Design review of a nanobody against a halobacterial HAD-superfamily hydrolase

The nanobody covers a broad surface on its target, a HAD-superfamily hydrolase from Halobacteria. At one end, helices bring aromatic and aliphatic side chains together into a pocket. The rest is more polar, with loops and a helical stretch that present serines, prolines and charges of both signs. All structures and binding effects described here are computed, and none is measured in a laboratory.

Target sequence: MTELDAVVFDLDSTLCVSTQDDEAIHRAIFERTGIPAFFEPADLHAIDWSALPEAGSERAHYENMYRAVAREVGADPDHAPALAEATVEVMDPAAVAFREGAADALAYARDRYDLALLTNGSEDSQLPKVERLGVADCFETAVCCGPGTGIESKPHPEPFERALDALGTAPERTAYVGDRHDGDVVGAHAAGMRSVWVPTGVPGRDHPEDPDPAPTHRLDGMNELVDIL

Starting nanobody: EVQLVESGGGLVQPGGSLRLSCAASGYIYFINDMGWYRQAPGKGREFVAAITRKGGTEYADSVKGRFTISRDNSKNTVYLQMNSLRAEDTAVYYCAASGPGDSDFDYWGQGTQVTVSS

Predicted structure:
Amino acid sequence: MTELDAVVFDLDSTLCVSTQDDEAIHRAIFERTGIPAFFEPADLHAIDWSALPEAGSERAHYENMYRAVAREVGADPDHAPALAEATVEVMDPAAVAFREGAADALAYARDRYDLALLTNGSEDSQLPKVERLGVADCFETAVCCGPGTGIESKPHPEPFERALDALGTAPERTAYVGDRHDGDVVGAHAAGMRSVWVPTGVPGRDHPEDPDPAPTHRLDGMNELVDIL
Amino acid sequence: EVQLVESGGGLVQPGGSLRLSCAASGYIYFINDMGWYRQAPGKGREFVAAITRKGGTEYADSVKGRFTISRDNSKNTVYLQMNSLRAEDTAVYYCAASGPGDSDFDYWGQGTQVTVSS
């Protein structure tokens, strides 16, 4: 690997993945309330979401949802308040775990390079994930960018320039590690950085089979990061 | 699993207006960002507009001043008001959303056709 001074990491789908899915959420809510399940998660898509009453709170929103789905499936809507209460208690947008290989890769990089985080999303949504993972002290800076942050979204050069400025490193001596081509690879390339692309899924719109621009490195998993740093 | 359903597309003359809607459904605690992308035949997908839960917005240069994105958090619904439409706005418009605890657009609708022609 050409000499590097720093590594910039993407967060979502690069360092961490969500640990909550619809089946797990659904199961937890009905277990918590003791109410026998009366619909399947897929039934939520049969209600008219645009017709739900206005809600002044998250709990009221879920209450409206449960009333609507109960009516849709011919069940008793009077369970809705208890289900809504349980939903607020069960749902955790910061319920994340390290992507496979990411914890070891981050620990390796931490010992050898200056690190920064660069993630699309507000501080309100992203910093709780960093705290949950226990890695806030790894990074010189965390750049949260996109609509409403005052910083342009990836692949715009601004968030990359902010990360580079905080690190005090030259772009050509800084690697960017991310899972998406359209934001991570394109943005890093435009900023003159070296891109390490670690796609997570089936090739598609955001994970092209034949990426252009090409990443500096294409890896099959985060465990391979140590081989190129 | 969040599902997105777009509506409001159609045929319109140059200079006309359309309003697109997209409703998200599922176990939705927190949809961080919602947005619109478009794809004309033979072209790649192009960013149009995005909006945060708190109302922060971002627009592609090609649509600034003509398009307005808005959302109703109580209904998990995003809108795109398209004014002063041009032939080059002709495309399939896709709704996009970031799931709970995620800031990347991982959920996509099936698309709604917008055609601007005389």

Numbering is sequential along each chain and follows no antibody scheme. In the starting model, the binder's CDR1 meets the helices around target H26 and Y62, CDR2 lies by target D124 and P147, and CDR3 reaches target D12, N120 and R180. Both chains have an E58. Each variant is made from, and compared with, the parent sequence, meaning the best design up to that point.

Variant 1. Y29->W with E58->Y: a worse binder, by prediction. In the parent sequence, binder Y29 rests against target E58, Y62 and M91, while binder E58 lies on target P147 and hydrogen-bonds to S153. The variant cannot be placed reliably on the target, so there are no new contacts to explain the loss or assign it to either mutation. Neither is kept.

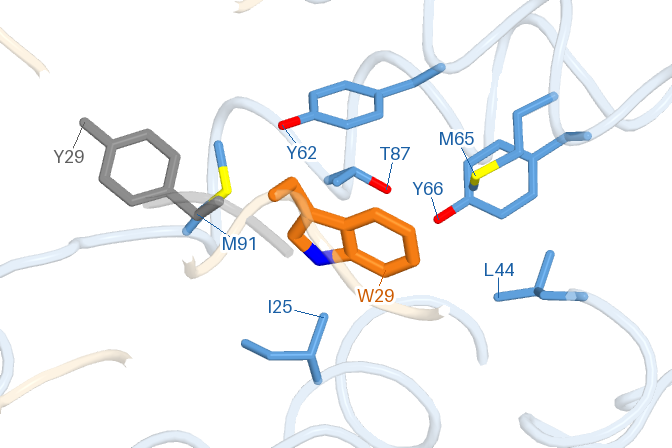
Y29->W is shown among target residues including Y62, M65 and M91, with the old side chain gray, the new one orange and the target's residues blue. The close-ups each come from a single predicted structure, whose polar contacts are dashed; only those that persist from model to model count as bonds in the text.

Variant 2. For the E58->K variant, we'd expect binding on par with that of the parent sequence. The glutamate contacts target P147 and S153 but sits near the like charge of E152. Lysine gives up those contacts and only grazes E152. Relief of repulsion may offset the lost interactions. The parent sequence keeps its glutamate.

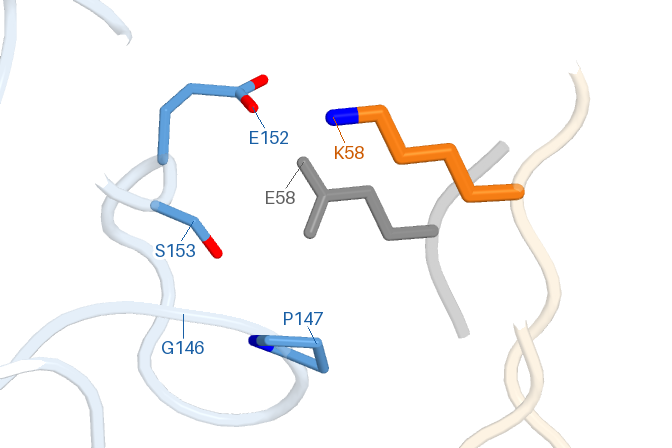
E58->K is shown beside target G146, P147, E152 and S153.

Variant 3. Checked in silico, I51->F looks like a downgrade. Binder I51, in CDR2, has no stable contact with the target, and the variant's placement is uncertain, so contacts do not explain the result. A larger ring might disturb the nanobody's own packing. I51 stays.

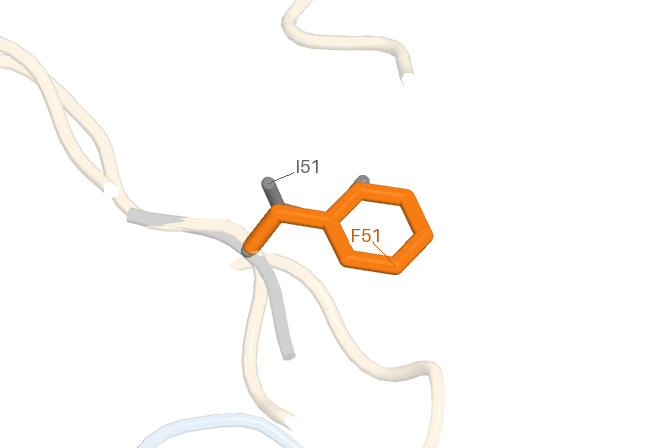
I51->F is shown with the variant laid onto the earlier design's pose, where no target residue is near enough to draw.

Variant 4. Y29->R: a far better predicted binder. Arginine retains the backbone hydrogen bond to target Y62 and the contact with M91, while the tyrosine's packing against target E58 and Y62 disappears. No new contact accounts for so large a gain. One inference is that a bulky ring at this position hinders the seating of CDR1. This variant becomes the parent sequence.

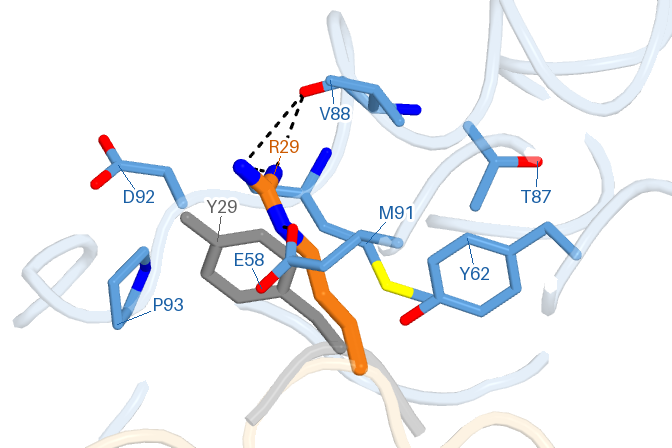
Y29->R is shown with target residues including E58, Y62, M91 and P93.

Variant 5. For Y27->A, we'd expect weaker binding than the parent sequence's. Binder Y27, in CDR1, fills the pocket lined by target D22, I25, H26, F39, P41 and L44 and hydrogen-bonds to H26. Alanine only skims target D22 and H45. Binder R29 shifts from target M91 to H26 and M65, and binder K54 loses its salt bridge to target D124. A methyl group probably cannot replace the buried surface of the ring. The mutation is dropped.

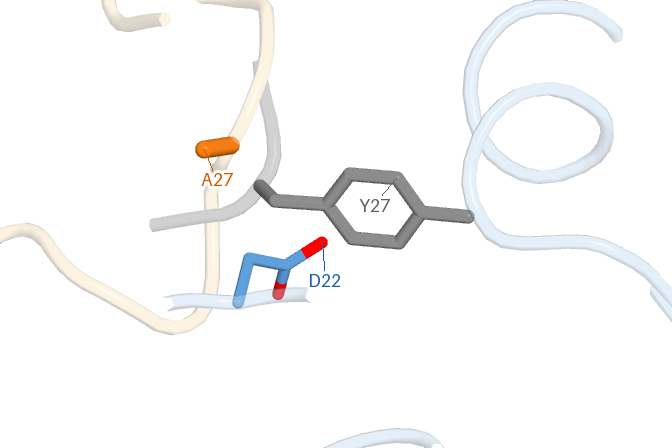
Y27->A is shown near target D22, with the old binder laid onto the new pose.

Variant 6. Modelled together, Y27->I and R29->Y look like a downgrade. Isoleucine makes only glancing contact with target D22 and H45. The restored Y29 lies against target D22, I25, Y62, M65 and T87 and hydrogen-bonds to Y66, but this does not rescue the design. Since the pair both removes Y27 and reverses a favorable mutation, either may contribute. Neither is kept.

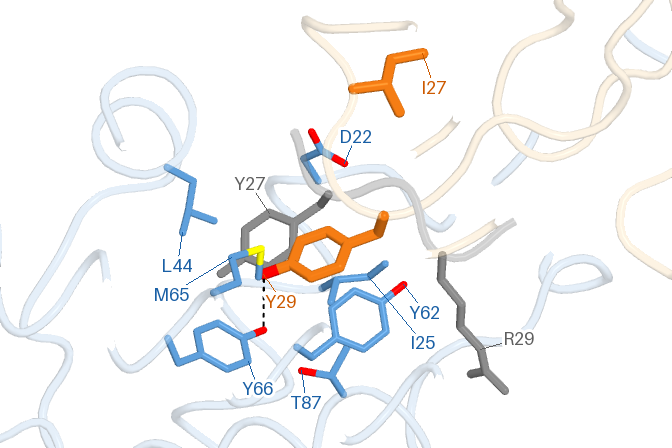
R29->Y and Y27->I are shown with target residues including D22, I25, Y62 and Y66.

Variant 7. D102->V with F105->W: a far worse binder in the model. In CDR3, valine keeps the aspartate's contact with target D12 and removes a close pairing of negative charges. Tryptophan, like the phenylalanine before it, hardly reaches target R180. These contacts do not explain the large loss, and the two mutations cannot be separated. Both are dropped.

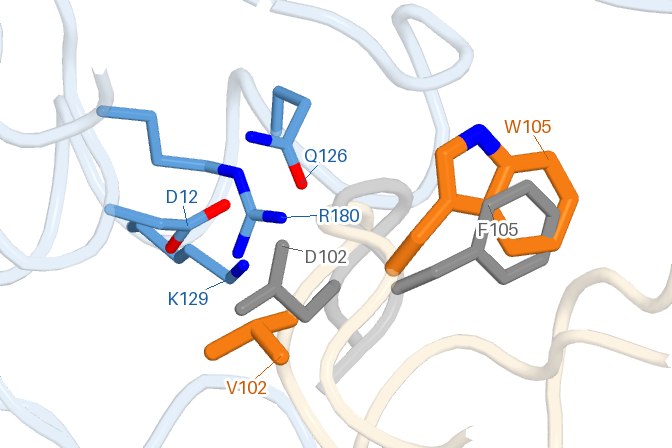
D102->V and F105->W are shown with target D12, Q126, K129 and R180.

Variant 8. With N32->Q and E58->T, we'd expect binding to be weaker than in the parent sequence. In CDR1, glutamine loses the asparagine's faint contact with target S125. Threonine stays against target P147 but lacks the glutamate's hydrogen bonds to S153, and binder S103 no longer packs against target N120. Threonine's shorter reach may matter, although its effect is not isolated. The parent sequence stands.

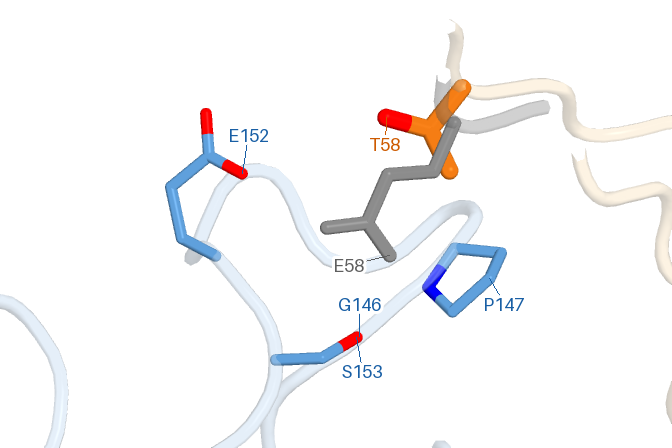
E58->T is shown beside target G146, P147, E152 and S153.

Variant 9. Checked computationally, R29->K with F105->L looks like a step down. Lysine keeps the positive charge and the contact with target M91 but loses the backbone hydrogen bond to Y62. Leucine gives up a marginal contact with target R180, and binder S103 trades packing against target N120 for hydrogen bonds to D12 and Q126. Contacts change in both CDR1 and CDR3, so the cause remains open. Neither mutation is kept.

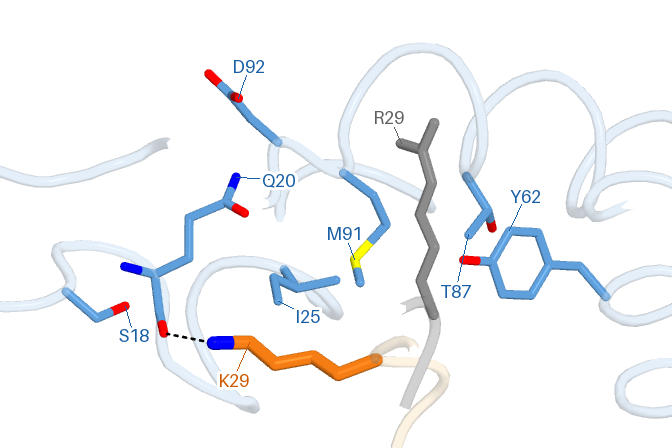
R29->K is shown with target residues including Q20, Y62 and M91.

Variant 10. D33->N with P100->I: a better binder, as computed. In CDR1, asparagine loses the aspartate's slight contact with target P147. In CDR3, isoleucine brushes target S18 and Q20, where proline has no lasting contact. Elsewhere, binder Y27 gains target M65, and binder D102 eases away from target D12. Removing a charge or freeing the backbone from proline may help the loops settle, but neither mutation can be credited alone. Both enter the parent sequence.

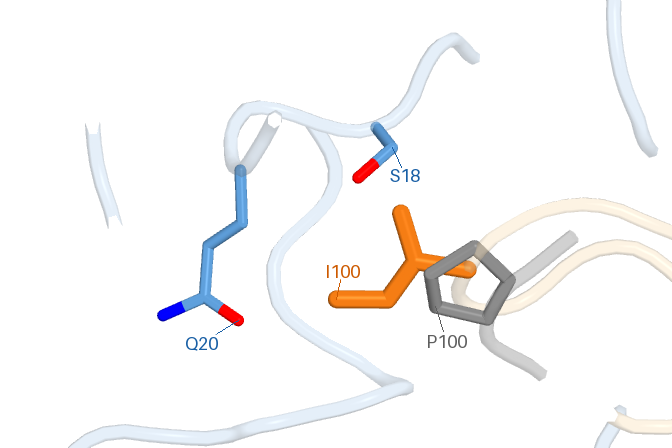
P100->I is shown beside target S18 and Q20.

Variant 11. For I28->T with R29->V, we'd expect stronger binding than the parent sequence's. In that parent, binder R29 forms a salt bridge with target E58 and lies against Y62 and M91, whereas valine has no persistent contact. Position 28 touches the target only lightly, moving from W49, H61 and Y62 toward D22, I25, Y62 and M91. The gains appear elsewhere: binder Y27 adds packing with target F39 and a backbone hydrogen bond to Y62, and binder E1 adds one to target H45. Smaller neighbors may let Y27 seat more fully. Both mutations are carried forward.

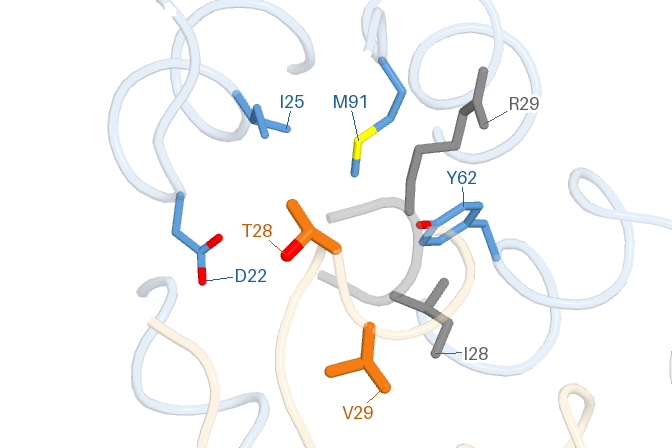
R29->V and I28->T are shown with target D22, I25, Y62 and M91, with the old binder laid onto the new pose.

Variant 12. In silico, Y27->F with S103->Y looks like a large downgrade. Phenylalanine leaves the pocket and rests against target W49, which suggests that the tyrosine hydroxyl helps hold the ring in place through target H26. In CDR3, Y103 loses the serine's hydrogen bond to the backbone of target N120, although it contacts N120, G121 and S125 and hydrogen-bonds to S122. Either mutation could account for much of the loss, and both are dropped.

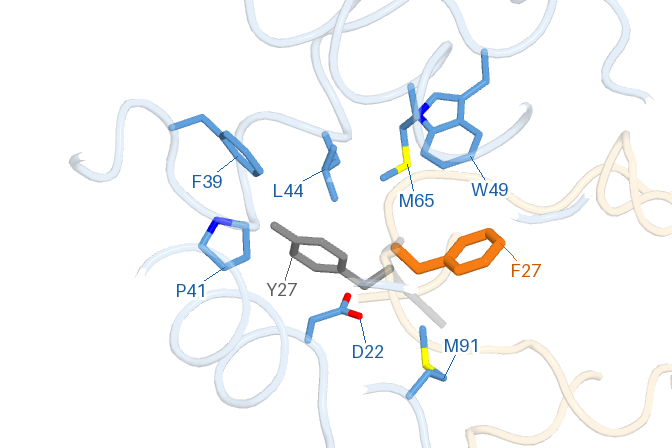
Y27->F is shown with target residues including F39, L44, W49 and M65.

Variant 13. Y27->N with G56->N: a far worse predicted binder. Of the tyrosine's pocket contacts, asparagine retains only target L44. Binder F30 moves from target E58 toward D22 and I25, and binder S25 loses its hold on target H45. In CDR2, N56 settles against target G148, which glycine scarcely reaches. Loss of the Y27 ring is the likelier cause, although N56 is not tested alone. The parent sequence is unchanged.

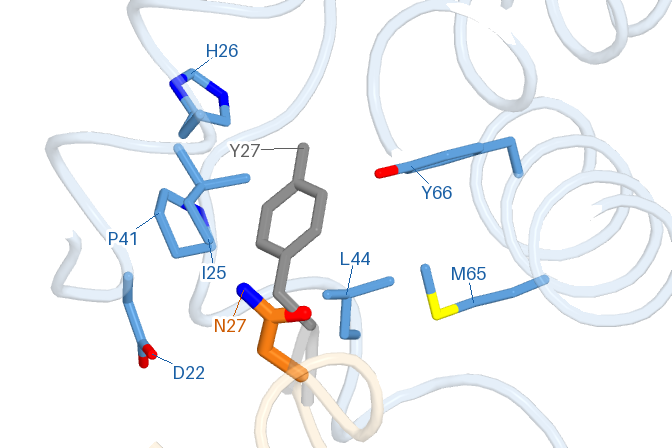
Y27->N is shown with target residues including I25, H26, L44 and Y66.

Variant 14. For E58->Y alone, we'd expect weaker binding than the parent sequence's. Tyrosine lies on target P147 and G148 and hydrogen-bonds to the G148 backbone. The bonds to target S153 are lost, as is binder T52's contact with P147. Because lysine also loses S153 at no predicted cost, those bonds alone are an incomplete explanation. The ring may also crowd T52 off the proline. The glutamate stays.

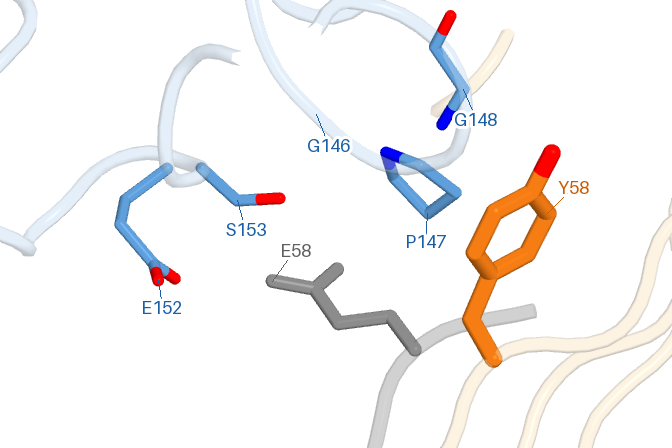
E58->Y is shown beside target G146, P147, G148, E152 and S153.

Variant 15. Modelled as a pair, F30->N and E58->W look like a steep downgrade. In CDR1, asparagine keeps the phenylalanine's contact with target H61 but loses target E58. Tryptophan keeps target P147 and loses the packing and hydrogen bonds with S153. This fits a poor tolerance for rings at binder position 58, though the smaller side chain at position 30 may contribute too. Neither mutation is kept.

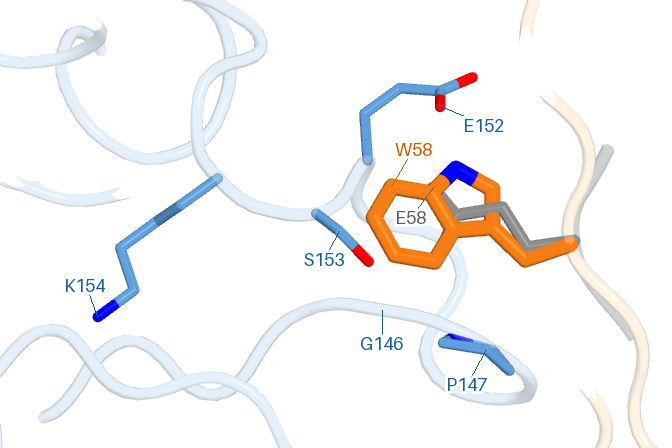
E58->W is shown beside target G146, P147, E152, S153 and K154.

Variant 16. For Y27->S with R53->N, we'd expect much weaker binding than the parent sequence's. Serine hydrogen-bonds to target D22 but supplies none of the ring's packing. In CDR2, asparagine loses the arginine's salt bridge to target E58. Binder E1 and S25 also lose their bonds to target H45, and new contacts from binder Q3 and T28 do not compensate. Both mutations plausibly contribute, and both are dropped.

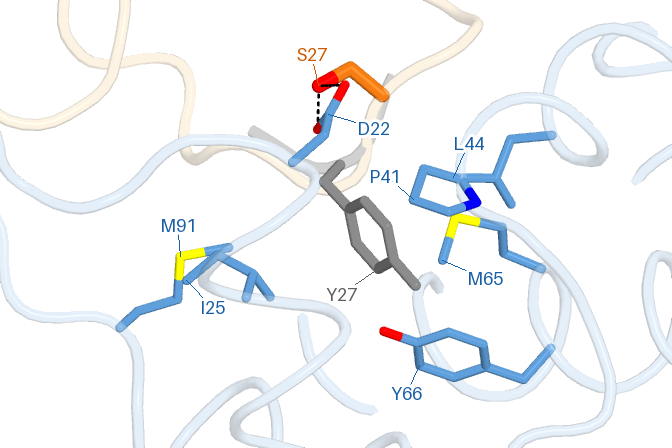
Y27->S is shown with target residues including D22, I25, L44 and M65.

The best design overall is variant 11, which carries I28->T, Y29->V, D33->N and P100->I relative to the start. It is predicted to bind far better than the starting nanobody, and its interface is modelled with confidence.

Final nanobody: EVQLVESGGGLVQPGGSLRLSCAASGYTVFINNMGWYRQAPGKGREFVAAITRKGGTEYADSVKGRFTISRDNSKNTVYLQMNSLRAEDTAVYYCAASGIGDSDFDYWGQGTQVTVSS

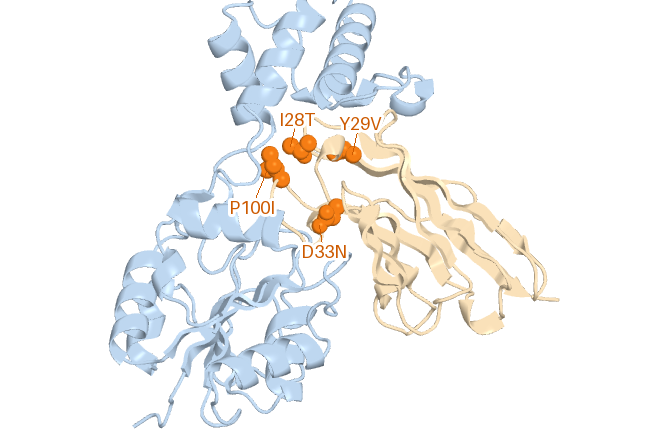
The whole final complex is shown with the target pale blue, the binder pale orange and the side chains that differ from the start as orange spheres.

Above all, the predictions favor a tyrosine at binder position 27. Its ring sits among target I25, F39, P41, L44, M65, Y66 and M91, and it hydrogen-bonds to H26. Every variant that replaces it fares worse, although only alanine is tested alone. Beside it, the favored pair is the compact T28 and V29, which make little contact themselves. N33 and I100 are likewise favored as a pair, with I100 resting on target Q20 and P93 in the final model.

Across the polar surface, the favored design pairs opposite charges: binder R53 with target E58, binder K54 with target D124, and binder D106 with target R180 and R205. Binder F30 covers target E58 and H61, and the small binder S103 bonds to the backbone of target N120. The framework adds polar contacts, from binder E1 and S25 to target H45 and from binder S74, K75 and N76 around target E54 and H61. None of these positions is tested singly. At binder position 58, a flexible, charged side chain suits the loop around target P147 and S153, with glutamate and lysine about equal.

The predictions argue against aromatic side chains at binder positions 29 and 58, and against phenylalanine at 51. They also give no support to removing an acidic residue merely because it lies near another, since no variant that does so at binder position 58 or 102 improves on its parent sequence.